Nanobody recognition of a DUF2203 domain-containing protein

This site on a DUF2203 domain-containing protein poses a mixed chemical problem. Its helices set aliphatic side chains among charged ones, while neighbouring strands and loops offer backbone groups, a tyrosine, a methionine and several aspartates. A binder has to cover the nonpolar patches without stranding polar groups away from water.

Target sequence: MLPLLQQLLATAIEKKKASEVIEQEFSRIQNRILLYGGIIPPYAYLAEKKLERDKCVAAIREALGKIEQTGCVVKDLDVGLVDFPSVVNDEQVYLCWKLGEERIHYWHRMDEGFAGRKPLGPADASTPDASKPN

Starting nanobody, 121 residues: EVQLVESGGGTVQPGGSLRLSCEVSGTDFYNVTMGWDRQAPGKQRELVATIDGYGFIKYADSVKGRFAISRDKDKNTVYLEMNNLKPEDTAVYYCDVSVRDLLSSKRSHSWGQGTQVTVSS

Here is the predicted structure of the unmutated complex.
Amino acid sequence: MLPLLQQLLATAIEKKKASEVIEQEFSRIQNRILLYGGIIPPYAYLAEKKLERDKCVAAIREALGKIEQTGCVVKDLDVGLVDFPSVVNDEQVYLCWKLGEERIHYWHRMDEGFAGRKPLGPADASTPDASKPN
Amino acid sequence: EVQLVESGGGTVQPGGSLRLSCEVSGTDFYNVTMGWDRQAPGKQRELVATIDGYGFIKYADSVKGRFAISRDKDKNTVYLEMNNLKPEDTAVYYCDVSVRDLLSSKRSHSWGQGTQVTVSS
């Protein structure tokens, strides 16, 4: 579960960073056109870069779709924060994991959040239900 | 940019029912919280119900037991089933959506244009 999630998140973050470079390029070209008035836009180059950006967006959507199919929720893609539905002490809760953490060590109640997360004890839930697709 | 399409408003007698819907569309967003606000003439806008990305639901006290919010997880559509409607429920109801933009990850709030609900005999 975690290796796949880490791979999908890393892919999404990589493609997001690539799209940011393209957006910066668009902004740079647009500002030059506005500032100097009458520069002919490099239409072919812009079309190529738009296609490249669209491929990045599609890859991000695909990765997020696969993550959601496992039953978890991406809270914040930039930091890789993910919640998983689970049961701790017969209570339905969310397990909380952040990209870079070696394993799932934390949980929070459904009305809490990252700030309210608590460490798992040895007698708590063994395997998150979100890791078992229906 | 998020686009909201609201429907389902109208006029009903006290004790009647209505179902509002709001379809959220647009490109590139995630981590969606959806809900409904309302504003009666001369009053401030108030929260009616929300459902977040985890499925956690919150209701205003004035509508608990009478209104039910739900979400179609495949369509990014939120519904509000309003039962046992009372004259004090008369208001403009606004779809209220919060999302993270896929590329910037900035969170933004959007409201629909509103749909009129009138409860009168």
């Amino acid at each position: 579960m975690l290796p796949l999630l880490q791979q999908l998140l890393a892919t999404a973050i990589e493609k997001k960073k690539a799209s940011e470079v393209i957006e910066q390029e668009f902004s740079r070209i647009q500002n030059r056109i506005l500032l100097y008035g009458g520069i002919i836009p490099p239409y072919a180059y812009l079309a190529e870069k738009k296609l490249e950006r669209d491929k990045c967006v599609a890859a991000i959507r695909e990765a997020l779709g696969k993550i959601e199919q496992t039953g978890c929720v991406v809270k914040d893609l930039d930091v890789g924060l993910v919640d998983f539905p689970s049961v701790v002490n017969d209570e339905q809760v969310y397990l909380c994991w952040k990209l870079g953490e070696e394993r799932i060590h934390y949980w929070h109640r459904m009305d809490e959040g990252f700030a309210g997360r608590k460490p798992l004890g040895p007698a708590d839930a063994s395997t998150p239900d979100a890791s078992k697709p229906n | 940019e998020v686009q909201l399409v609201e429907s389902g408003g109208g006029t009903v007698q006290p004790g009647g029912s209505l179902r509002l819907s709001c379809e959220v569309s647009g490109t590139d967003f995630y981590n969606v919280t959806m809900g409904w606000d309302r504003q009666a003439p001369g009053k401030q806008r108030e929260l009616v119900a929300t459902i977040d990305g985890y499925g956690f639901i919150k209701y205003a006290d004035s509508v608990k037991g009478r209104f039910a919010i739900s979400r179609d997880k495949d369509k990014n559509t939120v519904y509000l089933e309003m039962n046992n409607l009372k004259p004090e429920d008369t208001a403009v109801y606004y779809c209220d959506v919060s999302v993270r933009d896929l590329l910037s990850s900035k969170r933004s709030h959007s409201w629909g244009q509103g749909t009129q609900v009138t409860v009168s005999s």

Every structure and binding outcome here comes from computation rather than experiment. Residues are numbered sequentially along each chain, not by an antibody scheme. All edits are to the binder, and each mutant is built from and compared with the reference, the best design so far.

1. The edits are tyrosine 30 to glycine and serine 104 to leucine. Tyr30, in CDR1, lies against target Leu64, Val74 and Leu77 and hydrogen-bonds to the Leu77 backbone; Ser104, in CDR3, grazes target Lys16 and Asp78. What the pair does to predicted binding is weaken it greatly. No reliable binding geometry emerges. Loss of the aromatic ring is a plausible cause, though Leu104 may contribute.

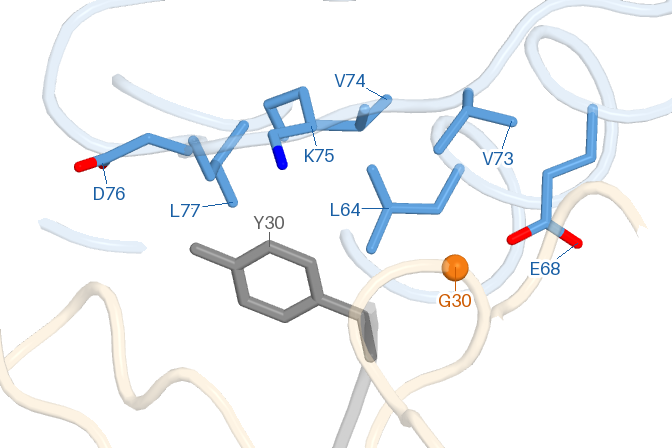
Tyrosine 30 (gray) to glycine (orange) is overlaid on the reference pose, with target residues including Leu64, Val74 and Leu77 in blue. The close-ups each come from a single predicted structure, whose polar contacts are dashed; a bond that most other predictions lack is treated as absent in the text.

2. This mutant changes aspartate 28 to glycine and tyrosine 30 to methionine. Asp28 forms a salt bridge with target Arg61, near the patch under Tyr30. With these edits installed, the nanobody is predicted to be an inferior binder. Its placement is uncertain, but glycine cannot pair with arginine and methionine lacks tyrosine's ring and hydroxyl, so either edit could be responsible.

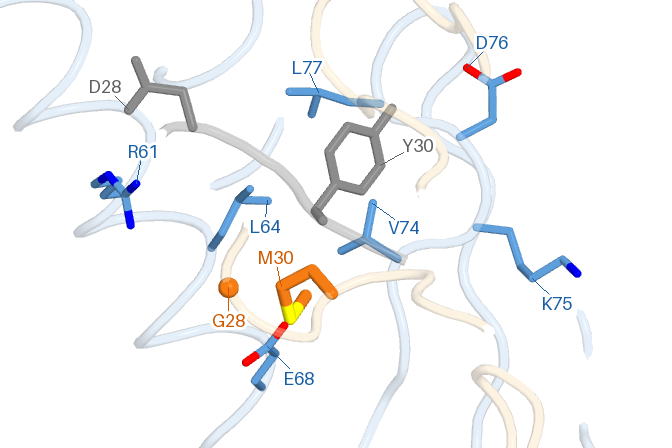
Aspartate 28 to glycine and tyrosine 30 to methionine are overlaid on the reference pose beside target Arg61, Leu64 and Leu77.

3. Phenylalanine 56 to leucine accompanies serine 105 to valine. Phe56, in CDR2, rests on target Asp111, and Ser105 hydrogen-bonds to target Asp78. This mutant is modelled as a far weaker binder than the reference. It cannot be placed with confidence, so the lost ring and lost hydroxyl are only candidate explanations.

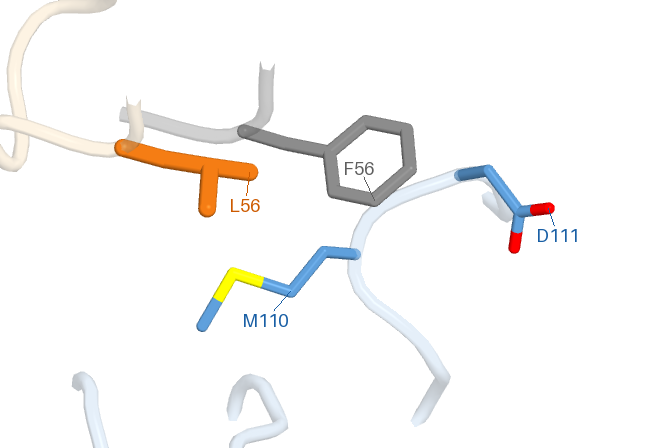
Phenylalanine 56 to leucine appears with target Met110 and Asp111.

4. The edit is asparagine 31 to histidine. Asn31 contacts target Lys75 and hydrogen-bonds to its backbone. The computed interaction is essentially unaffected, and the starting design remains the reference. His31 lies against target Val73 and Lys75, perhaps making up in packing for the missing hydrogen bond.

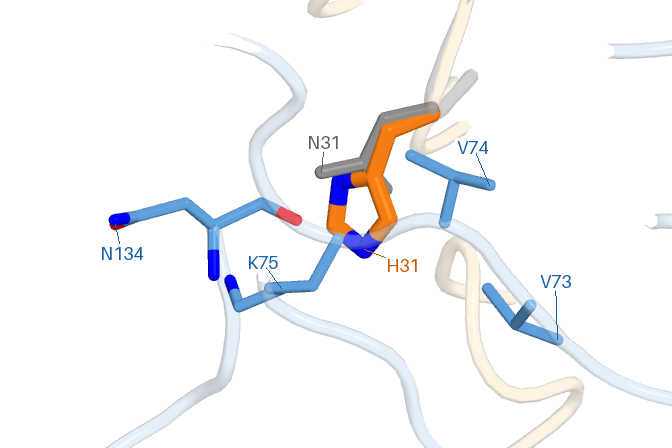
Asparagine 31 to histidine appears with target Val73, Val74 and Lys75.

5. Glycine 53 to serine comes with leucine 102 to isoleucine. Gly53 skims target Val73, and Leu102 sits on target Ile60. These edits strengthen predicted binding, and the mutant becomes the reference. Ile102 reaches target Leu64 as well as Ile60, Ser53 stays marginal, and binder Asn31 shifts its hydrogen bond to the target Val74 backbone. Broader nonpolar coverage may help, but neither edit is tested alone.

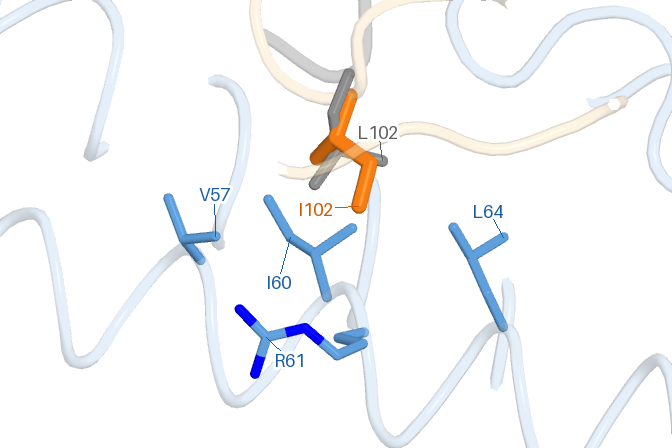
Leucine 102 to isoleucine is shown beside target Val57, Ile60 and Leu64.

6. The edit is tyrosine 54 to glycine. Tyr54 touches target Val73, Asp83 and Tyr94 and hydrogen-bonds to Asp83. With glycine installed, the nanobody is expected to be a superior binder, and the edit is kept. The Gly54 backbone and binder Asp52 both hydrogen-bond to target Tyr94, while binder Asn31 returns to target Lys75. Removing the ring probably lets CDR2 settle more closely against the strands.

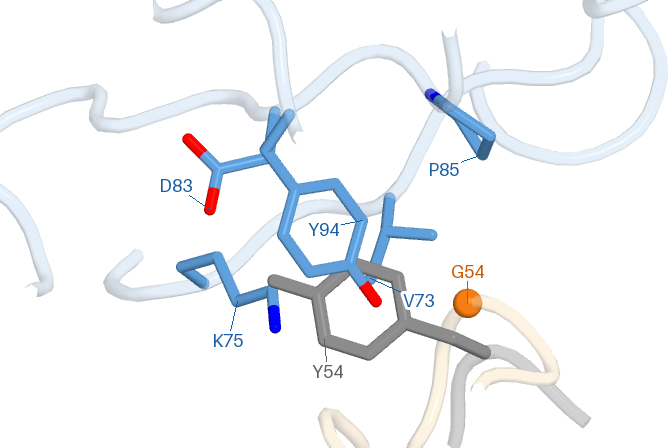
Tyrosine 54 to glycine is shown beside target Val73, Asp83 and Tyr94.

7. This mutant changes arginine 100 to lysine and serine 105 to leucine. Arg100 forms a salt bridge with target Asp76 and a hydrogen bond to the Lys75 backbone; Ser105 bonds to target Asp78. The mutant is a weaker predicted binder than the reference. Lys100 keeps only the backbone bond, Leu105 presses on target Lys16, Leu77 and Asp78, and binder Tyr30 loses its hold on Leu77. Lysine may lack the geometry of the guanidinium group, or leucine may disturb its neighbours.

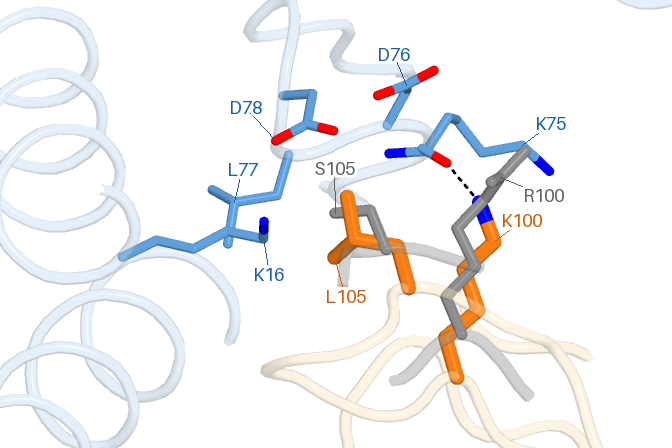
Arginine 100 to lysine and serine 105 to leucine appear with target Lys16, Asp76, Leu77 and Asp78.

8. The edits are methionine 34 to glutamate in CDR1 and aspartate 101 to serine in CDR3. Neither original residue touches the target consistently. The modelled interaction benefits, and both edits carry forward. The replacements also lack steady contacts, although binder Asp28 now meets target Val57 and binder Ser105 bonds to target Lys16. Direct contacts do not explain the gain; a change in loop shape might.

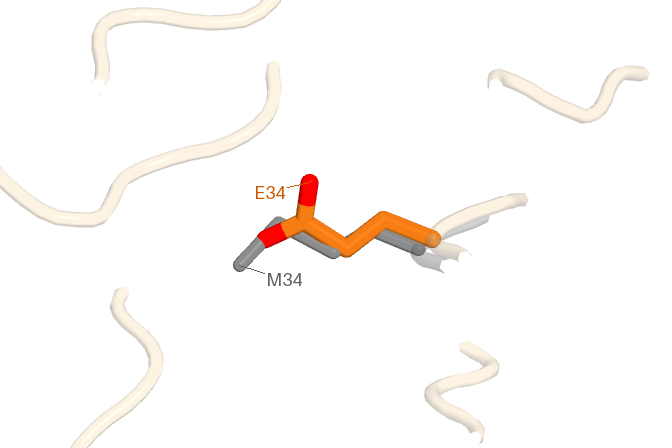
Methionine 34 to glutamate is shown with no target residue near enough to draw.

9. Aspartate 52 to glutamate accompanies isoleucine 102 to glutamate. Asp52 bonds to target Tyr94 and lies against it and Met110; Ile102 covers target Ile60 and Leu64. The predicted effect is to weaken binding. Glu52 keeps the hydrogen bond but not the packing against Tyr94, and Glu102 meets the same aliphatic pair. Stripping water from a carboxylate there is probably costly, though the edits act together.

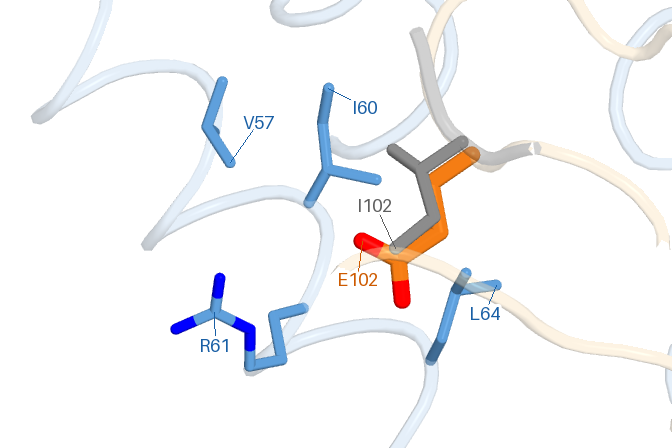
Isoleucine 102 to glutamate appears with target Ile60, Arg61 and Leu64.

10. The edits are aspartate 28 to glutamate and leucine 103 to lysine. Both original residues touch target Val57; Asp28 also pairs with target Arg61, and the Leu103 backbone bonds to target Lys16. With these installed, the nanobody is computed to be an inferior binder. Glu28 loses the salt bridge, while Lys103 leaves Val57 and approaches target Arg53. Lost attraction and new repulsion may both count.

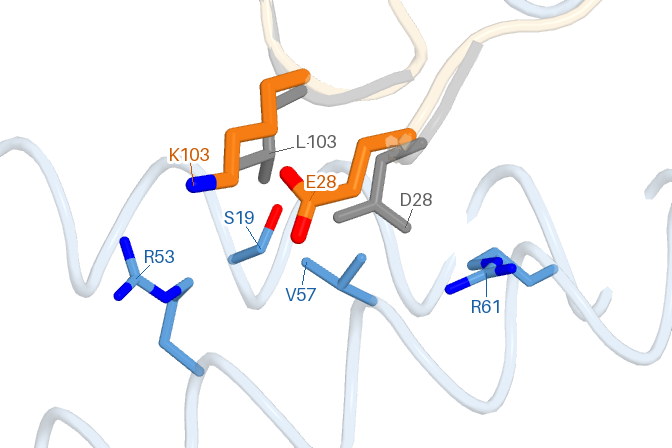
Aspartate 28 to glutamate and leucine 103 to lysine appear with target Arg53, Val57 and Arg61.

11. Isoleucine 102 to leucine, a reversion, comes with serine 105 to arginine. Ile102 covers target Ile60 and Leu64, and Ser105 bonds to target Lys16 and Asp78. This mutant is a stronger predicted binder than the reference and replaces it. Leu102 retains Ile60 and bonds through its backbone to target Ser19, while Arg105 lies against Asp78. Binder Asp28 gives up its salt bridge, but the backbones of binder Thr27 and Phe29 now engage target Arg61. The gain may reflect this wider rearrangement.

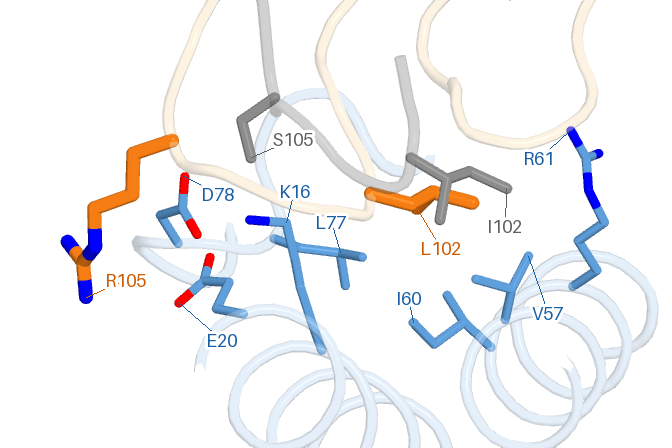
Isoleucine 102 to leucine and serine 105 to arginine are shown beside target Lys16, Ile60 and Asp78.

12. The edit is aspartate 52 to serine, at the residue contacting target Tyr94 and Met110. The computed interaction suffers. Ser52 hardly reaches Tyr94, binder Gly54 loses its bond to that residue, and binder Phe56 leaves target Pro85 and Gln92. The aspartate seems to position the surrounding loop.

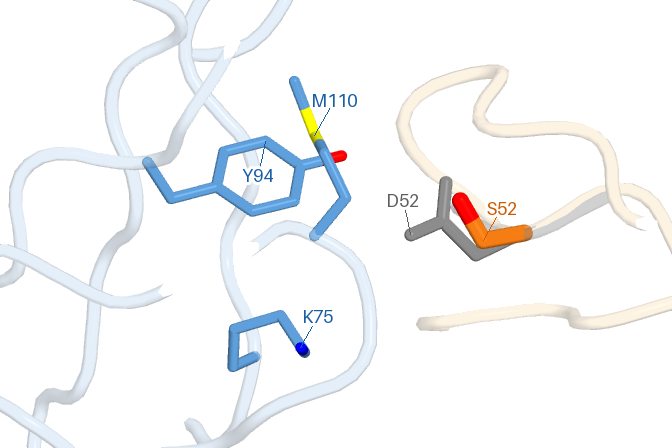
Aspartate 52 to serine appears with target Lys75, Tyr94 and Met110.

13. Isoleucine 57 to phenylalanine alters a CDR2 residue that only brushes target Met110. The edit leaves predicted binding about as it is and is not kept. Phe57 is equally peripheral, so its larger surface probably goes unused.

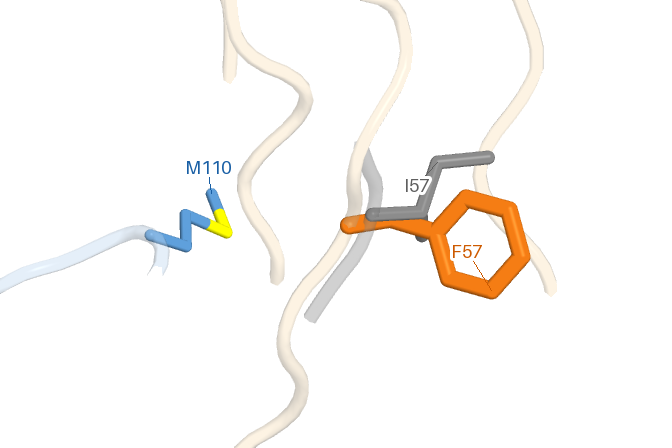
Isoleucine 57 to phenylalanine is shown beside target Met110.

14. Glycine 26 to glutamate alters a CDR1 residue in glancing contact with target Arg61. With glutamate installed, the nanobody is modelled as a roughly equivalent binder, so the reference stands. The Glu26 backbone bonds to Arg61 without a salt bridge forming, which apparently adds little.

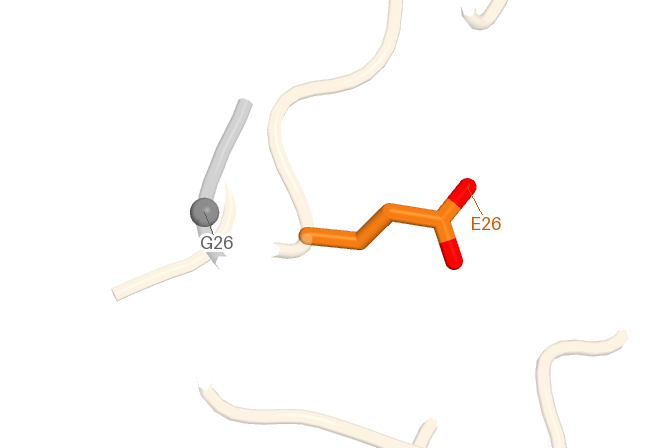
Glycine 26 to glutamate is shown with no target residue near enough to draw.

15. The edits are aspartate 28 to tyrosine and serine 104 to threonine. Asp28 now only grazes target Arg61, and the Ser104 backbone bonds to target Lys16. In predicted binding the mutant is much like the reference, which is retained. Thr104 preserves the backbone bond; Tyr28 rests on target Val57 and bonds to target Arg53 and Asp54. These new bonds may merely replace bonds to water.

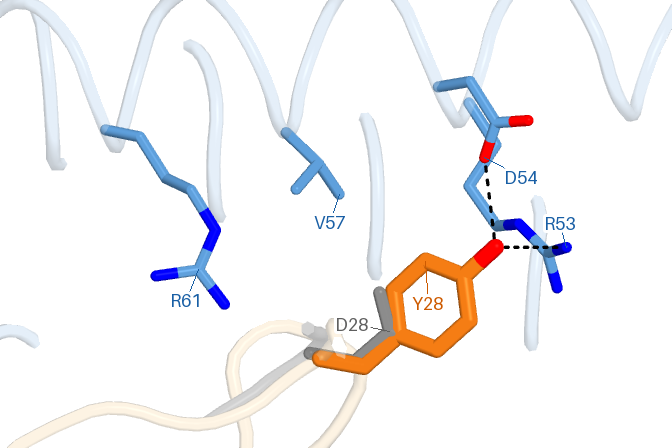
Aspartate 28 to tyrosine appears with target Arg53, Asp54, Val57 and Arg61.

16. Glycine 54 to tyrosine accompanies phenylalanine 56 to arginine. The Gly54 backbone bonds to target Tyr94, and Phe56 spans target Pro85, Gln92, Val93, Tyr94 and Met110. The predicted interaction suffers. Tyr54 recovers its earlier contacts, but Arg56 engages only Met110, and binder Asp52 loses Tyr94 and Met110. This fits the preference for glycine in mutant 6, though loss of the phenyl ring may also matter.

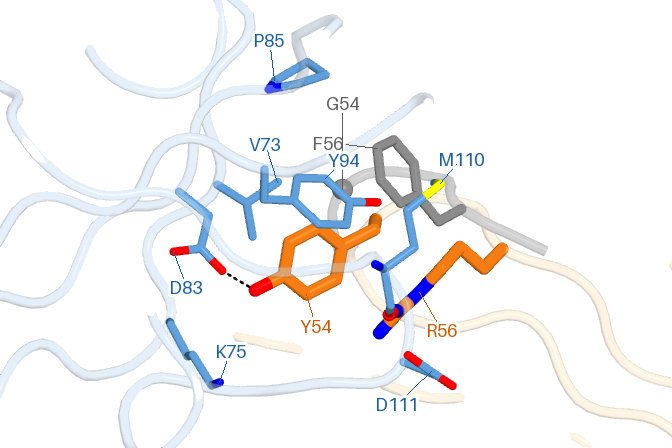
Glycine 54 to tyrosine and phenylalanine 56 to arginine appear with target Asp83, Pro85, Tyr94 and Met110.

The best design is mutant 11, which has a confidently modelled interface and is predicted to bind far better than the start. It differs from the start by Glu34, Ser53, Gly54, Ser101 and Arg105.

Final sequence: EVQLVESGGGTVQPGGSLRLSCEVSGTDFYNVTEGWDRQAPGKQRELVATIDSGGFIKYADSVKGRFAISRDKDKNTVYLEMNNLKPEDTAVYYCDVSVRSLLSRKRSHSWGQGTQVTVSS

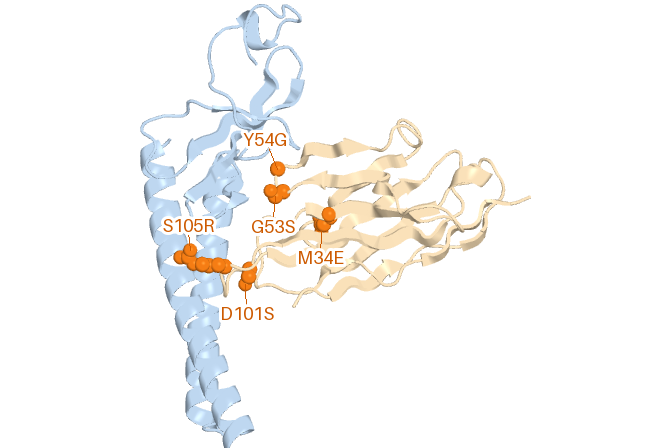
The final complex shows the target in pale blue and the binder in pale orange, with side chains that differ from the start as orange spheres.

The predictions favor a binder that engages this target with all three loops. In CDR1, Tyr30 supplies a ring for target Leu64 and Leu77, Asn31 bonds to the target Lys75 backbone, and main-chain groups hold target Arg61. In CDR2, they favor a short carboxylate at 52 and glycine at 54 to meet target Tyr94, with an aromatic ring at 56. In CDR3, they favor arginine at 100 for target Asp76, aliphatic side chains at 102 and 103 along the helices, and a polar or basic residue at 105 beside target Asp78.

The changes to avoid are a bulky ring at binder position 54, serine at 52, loss of the rings at 30 and 56, charge at 102 or 103, and aliphatic residues at 105. Only the first two are isolated by single edits; the others are inferred from pairs. Added contacts at binder positions 26 and 28 bring no clear predicted gain.